The target is a bacteriocin immunity protein from Streptococcus.

Target sequence: MLPKVDHEEKALNLLYDLILNPEVSQAERDLLVEAKNLIEKGDDILPVFNRLLGQLRPFVINRSMTKPVSDFYLKAMTRPASDQKFWGLIYAAWIFSMK

Starting binder sequence: STEKEKRRAEAVRIVRAATRNVEYALRQLIKAIEAGDGKLARKTLRDFIQAIEDLAFTVLLLITRAEEEDN

Structure prediction before any mutation:
């Protein structure tokens, strides 16, 4: 059983830190807010972050990704890819590594 | 033991993580094909394509950041 409240709070705090960072562009901020809203509605965190990462890829191509978002993007690449029986522990470790 | 060496080591760790995700996704796709499960095969193919994109864009972003630091 996954401790959902603990993971949700950590994911929301990560997104809020980016949303409030003045270096983040408005276009990037809009996508981060959308991800935050989905998690607040109860959507699963990993699918939401996977969607967000895909939405952020044009900023890499256009060389317009801001530094805070690029740091987030690169750290997100260490997220677990597998659906393992200790998923809750692995996922929590990934969320903590995003700081 | 320089800051450049630390950044390169971190970049390697990130690329290795993205590579492991591609390898995992490919293994799941092969299993779905072996099982003859078309619905699962479509899902795992989508996951595999995303993992490839993650790896490619990770490398692109790391190159871009390295270029910015040389300027």
């Amino acid at each position: 059983m996954l401790p959902k409240v603990d993971h949700e709070e950590k994911a929301l705090n990560l997104l809020y830190d980016l949303i409030l960072n003045p270096e983040v562009s408005q276009a990037e901020r809009d996508l981060l807010v959308e991800a935050k809203n989905l998690i607040e509605k109860g959507d699963d965190i990993l699918p939401v972050f996977n969607r967000l990462l895909g939405q952020l890829r044009p900023f890499v191509i256009n060389r317009s990704m801001t530094k805070p978002v690029s740091d987030f993007y690169l750290k997100a690449m260490t997220r677990p890819a597998s659906d393992q029986k200790f998923w809750g522990l692995i996922y929590a470790a990934w969320i903590f590594s995003m700081k | 033991s320089t800051e450049k060496e630390k950044r390169r080591a971190e970049a390697v760790r990130i690329v290795r993580a993205a590579t492991r995700n591609v390898e995992y996704a490919l293994r799941q796709l092969i299993k779905a094909i072996e099982a003859g499960d078309g619905k699962l095969a479509r899902k795992t193919l989508r996951d595999f394509i995303q993992a490839i994109e993650d790896l490619a864009f990770t490398v692109l972003l790391l190159i871009t950041r390295a270029e910015e630091e040389d300027n």

All structures and binding effects described here are predicted by computation, and none has been measured.

## Step 1: positions 50 and 57

What does Q50Y+F57W do to the starting design, the first parent? Computed binding goes down. Binder Q50 only grazes the target, while F57 lies against target R57, V60, I61 and Y73. Tryptophan may be too bulky there, but the variant cannot be placed reliably, so the cause is uncertain.

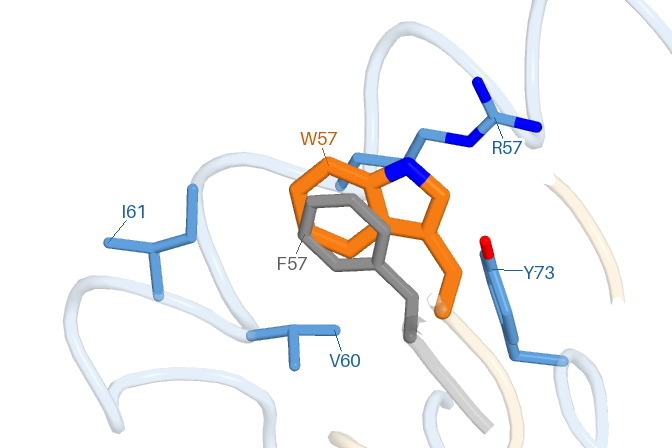
F57W, with the old side chain in gray, the new one in orange, and target R57, V60, I61 and Y73 in blue. Here and below, any dashes link polar atoms that lie close in one sampled model; the text follows the consensus of the predictions, so the two can differ.

## Step 2: positions 21 and 58

How does N21M+T58L fare? It is predicted to bind worse. In the parent, binder N21 touches target A81 and T58 touches target M77. Both substitutions trade a small polar side chain for a larger hydrophobic one, but no dependable pose emerges to explain the loss.

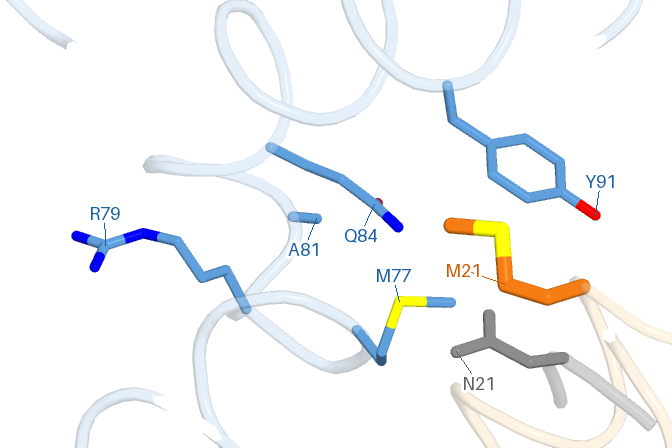
N21M with target M77, R79, A81, Q84 and Y91.

## Step 3: positions 21 and 54

What happens with N21Y+D54W? Computed binding falls. Binder D54 forms salt bridges with target R57 and R79, which tryptophan cannot do, and tyrosine adds bulk beside target A81. Either could matter, as the variant's position is uncertain.

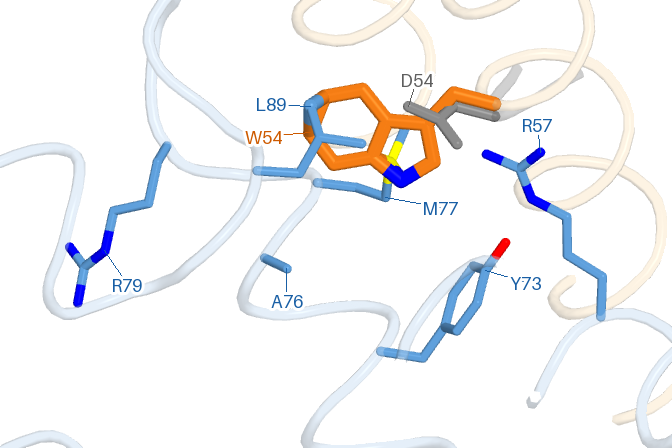
D54W with target R57, Y73, M77 and R79.

## Step 4: positions 14 and 61

What is the effect of I14E+L61I? The variant is predicted to bind worse and has no trustworthy pose. Binder I14 rests on target L74 and M77, a hydrophobic surface where a charge is probably unwelcome. Binder L61 nestles among target V60, S70, Y73 and L74, where isoleucine's earlier branch may fit less well.

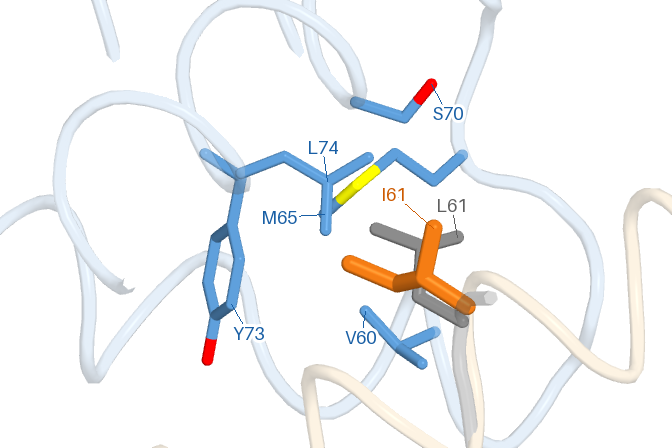
L61I with target V60, M65, S70, Y73 and L74.

## Step 5: positions 57 and 61

How does F57R+L61K compare? Computed binding goes down. Two hydrophobic side chains central to the parent's interface become positively charged, one of them beside target R57. Repulsion and the cost of burying charge are plausible causes, though the new contacts cannot be established.

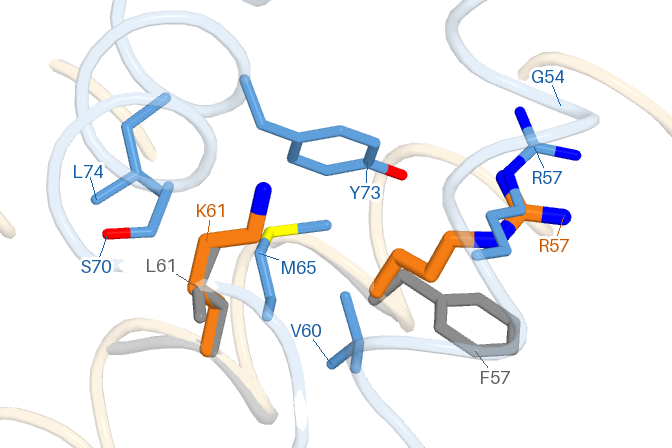
F57R+L61K laid onto the parent's pose, with target R57, V60, Y73 and L74.

## Step 6: positions 53 and 54

What follows from E53D+D54W? Predicted binding is worse, again without a reliable pose. In the parent, both binder acids pair with target R57. This variant shortens one and removes the other, which may leave that arginine poorly partnered.

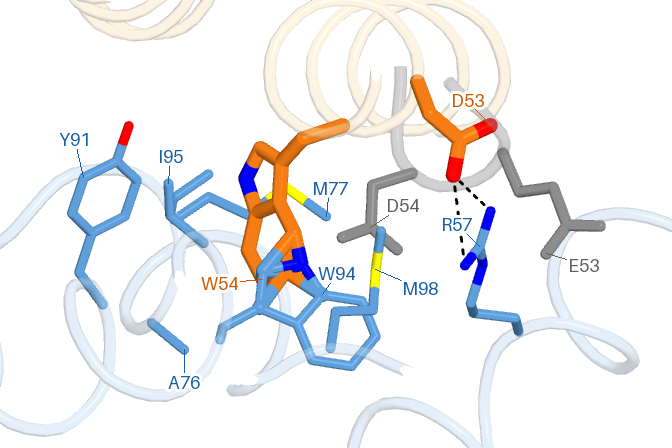
E53D+D54W with target R57, A76, M77 and W94.

## Step 7: positions 18 and 51

What does A18V+A51Y do? Computed binding goes up sharply, and this variant becomes the parent. Neither alanine has a lasting contact, whereas binder V18 reaches target M77 and Y51 lies against target A81. Binder N21 also gains contact with target P80 and hydrogen bonds to the backbone of R79 and A81.

The larger side chains seem to fill empty space and settle the binder against this loop. That apparently outweighs losing the contacts of binder I14 with target M77, D54 with target R79, and F57 with target Y73.

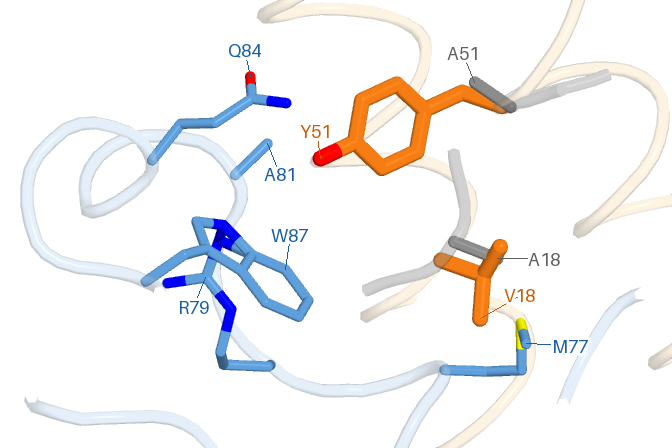
A18V+A51Y with target M77, R79, A81, Q84 and W87.

## Step 8: positions 54 and 68

How does D54N+E68K fare? It is predicted to bind better and takes over as the parent, keeping V18 and Y51. Binder N54 stays against target M77 and replaces the salt bridge to target R57 with a hydrogen bond. A neutral amide may be easier to bury beside methionine. Binder K68 hydrogen bonds to the backbone of target R63, a residue that E68 only brushes. Either substitution could supply the gain.

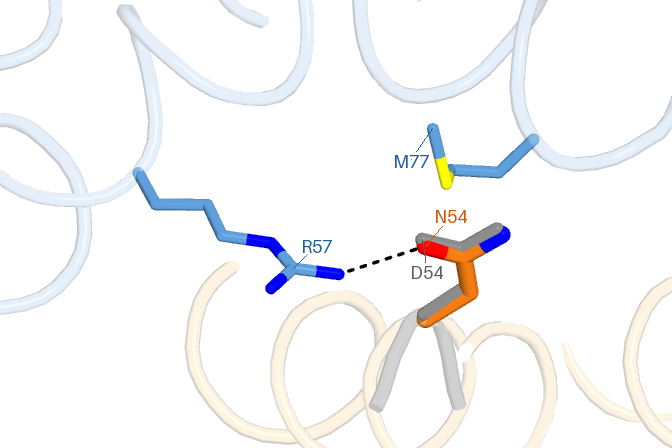
D54N with target R57 and M77.

## Step 9: positions 60 and 61

What happens with L60I+L61F? Computed binding drops steeply. At binder position 60, isoleucine keeps target V60 but loses I61. At position 61, phenylalanine keeps target S70 and L74 but loses V60, M65 and Y73. Binder L62 also leaves target L74, and binder R65 loses its hydrogen bond to target S70. The leucines' shape seems to matter as well as their hydrophobicity.

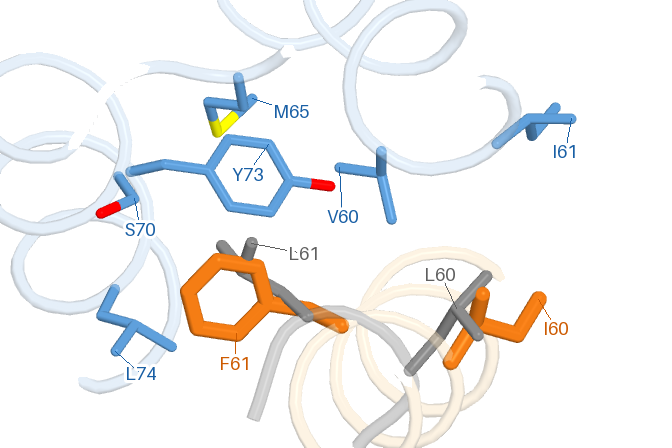
L60I+L61F with target V60, I61, M65, S70, Y73 and L74.

## Step 10: positions 17 and 21

What is the effect of A17N+N21V? The variant is predicted to bind much worse and cannot be placed with confidence. In this parent, binder N21 hydrogen bonds to the backbone of target M77, R79 and A81, which a valine side chain cannot do. Asparagine may also crowd the spot where binder A17 meets target T78.

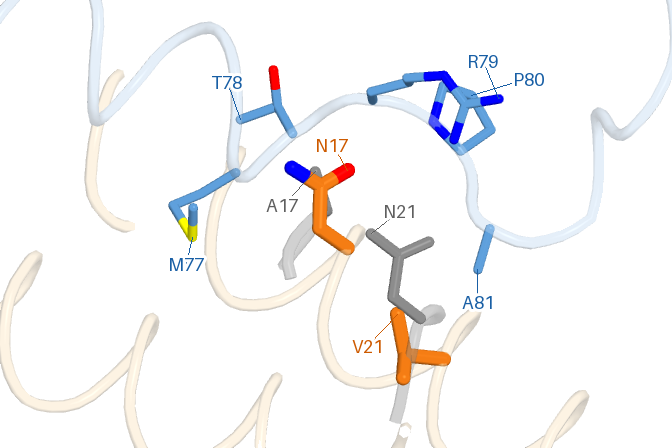
A17N+N21V laid onto the parent's pose, with target M77, T78, R79, P80 and A81.

## Step 11: positions 18 and 53

How does V18A+E53D compare? Computed binding goes down a long way. Binder A18 loses target M77 and only skims T78, and binder N21 loses its hydrogen bond to the target M77 backbone. Since binder D53 keeps the salt bridge with target R57, the missing valine is the likelier cause, though it is not tested alone.

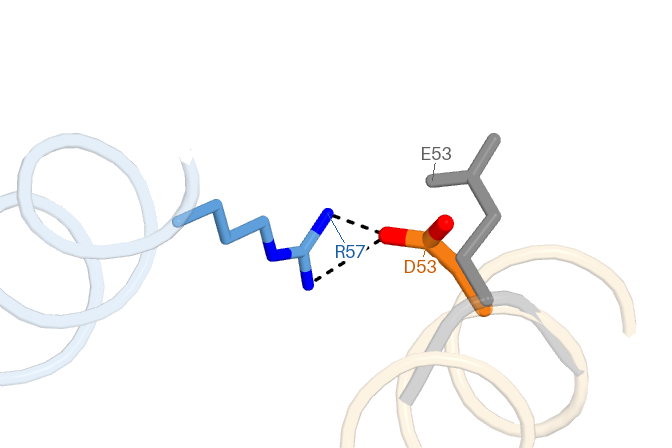
E53D with target R57.

## Step 12: positions 60 and 62

What follows from L60I+L62F? Predicted binding is far worse, and the binder shifts. Binder I60 again misses target I61, while F62 lacks leucine's contact with target L74. Binder I14, V18 and N21 lose their contacts with target L74, M77 and P80, respectively. New contacts with target N50 and M98 apparently do not compensate.

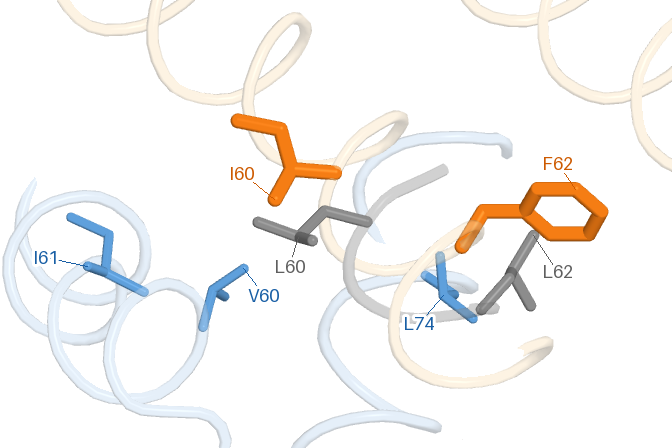
L60I+L62F with target V60, I61 and L74.

## Step 13: positions 21 and 61

What does N21F+L61A do? Computed binding falls heavily, and no credible pose is found. Phenylalanine cannot make binder N21's side-chain hydrogen bonds to the loop, and alanine is probably too short to fill binder L61's place between target V60 and L74.

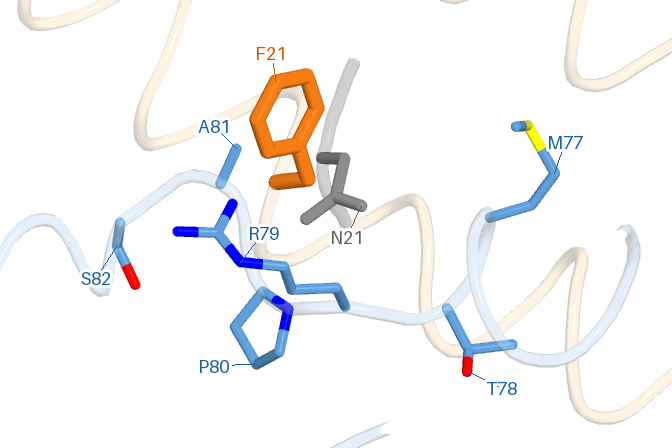
N21F laid onto the parent's pose, with target M77, R79, P80 and A81.

## Step 14: positions 24 and 57

How does Y24W+F57D fare? It is predicted to bind far worse. Binder W24 keeps target A81 and S82 and adds W87. Binder D57 still meets target V60 and forms a salt bridge with target R57, but it loses target I61, and binder E53 loses its own bridge. Binder I14 and Y51 lose contacts too. A relocated salt bridge seems poor compensation for an aromatic ring.

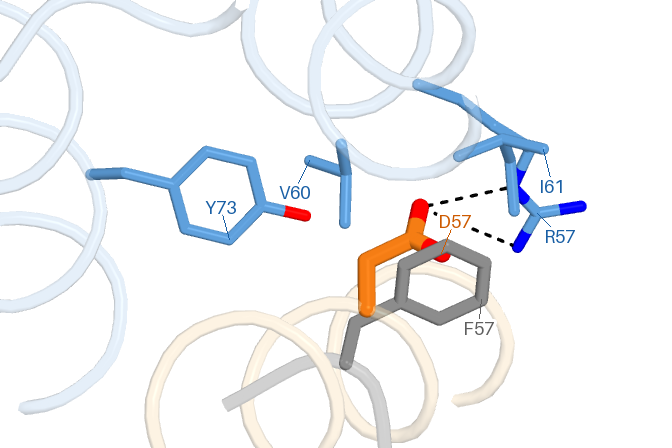
F57D with target R57, V60, I61 and Y73.

## Step 15: positions 51 and 54

What happens with Y51A+N54D? Computed binding goes down. Both positions return to their starting residues: binder A51 no longer reaches target A81, and D54 regains the salt bridge with target R57. The result supports keeping Y51 and N54 together without separating their contributions.

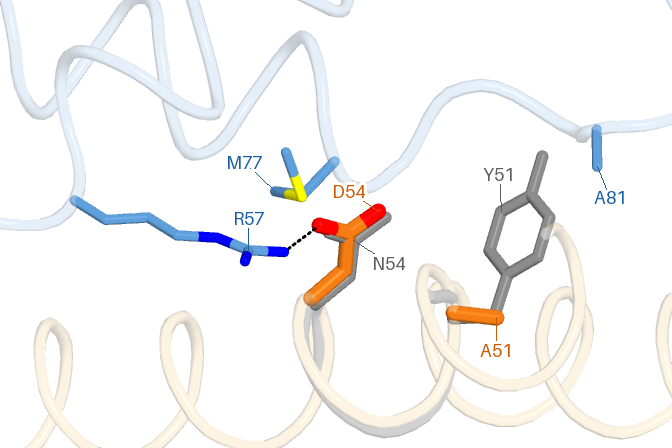
Y51A+N54D with target R57, M77 and A81.

## Step 16: positions 24 and 62

What is the effect of Y24S+L62M? The variant is predicted to bind much worse. Binder Y24 covers target A81 and S82, while serine hardly reaches A81. Binder M62 only brushes target L74, which leucine meets firmly. Binder Y51 moves from target A81 to M77, and V18 loses M77. Looser packing at both substituted sites may be responsible.

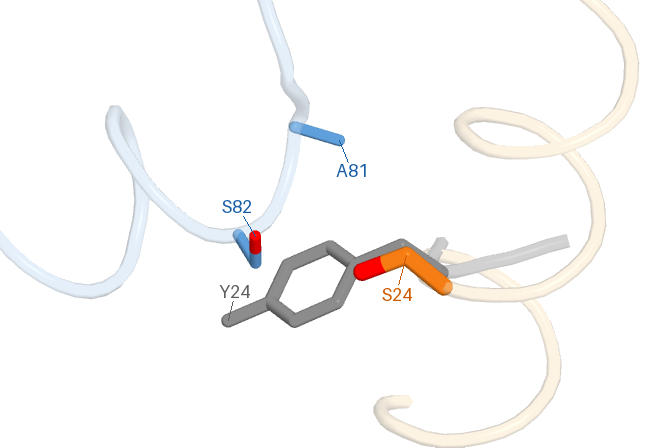
Y24S with target A81 and S82, the parent laid onto the new pose.

## Step 17: positions 64 and 67

How does T64V+E67H compare? Computed binding goes down sharply. Binder V64 touches target R63 as threonine does, but H67 lacks glutamate's negative charge and loses the salt bridge to it. Binder K68's backbone hydrogen bond to that residue also disappears, suggesting that this end of the helix loosens. Farther away, binder I14 loses target L74, and Y51 moves from target A81 to M77.

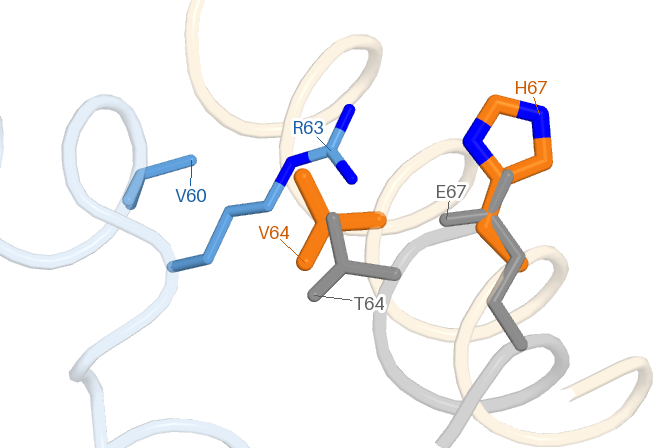
T64V+E67H with target V60 and R63.

## What this target wants

The best design overall comes from step 8 and carries A18V+A51Y+D54N+E68K. It is predicted to bind far better than the starting design, with a confidently modelled interface.

Final binder sequence: STEKEKRRAEAVRIVRAVTRNVEYALRQLIKAIEAGDGKLARKTLRDFIQYIENLAFTVLLLITRAEKEDN

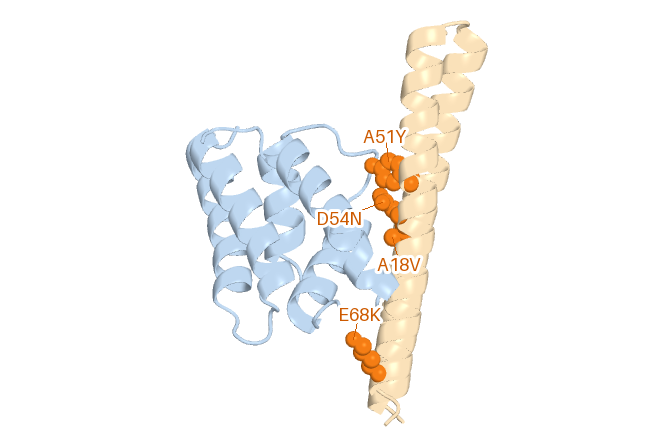
The final complex, with the target in pale blue, the binder in pale orange and the substituted side chains as orange spheres.

Because every step pairs two substitutions, preferences at single positions are inferences. The predictions favor a well-fitted hydrophobic center, with binder F57, L60 and L61 against the target surface around V60, and binder I14, L61 and L62 on target L74. Binder V18 supplies a branched side chain for target M77, and A17 stays small beside target T78. At the target loop, they favor binder N21 for backbone hydrogen bonds, with aromatic Y24 and Y51 against target A81.

Around the target's arginines, they favor polar partners: binder E53 and neutral N54 for target R57, and binder E67 and K68 for target R63. Binder R65 also pairs with target D71 and hydrogen bonds to S70.

The predictions argue against putting charge in the hydrophobic center, reshaping its leucines, replacing binder N21 with a hydrophobic or aromatic residue, placing tryptophan at binder position 54 or 57, and shrinking the side chains at binder positions 18, 24 and 51.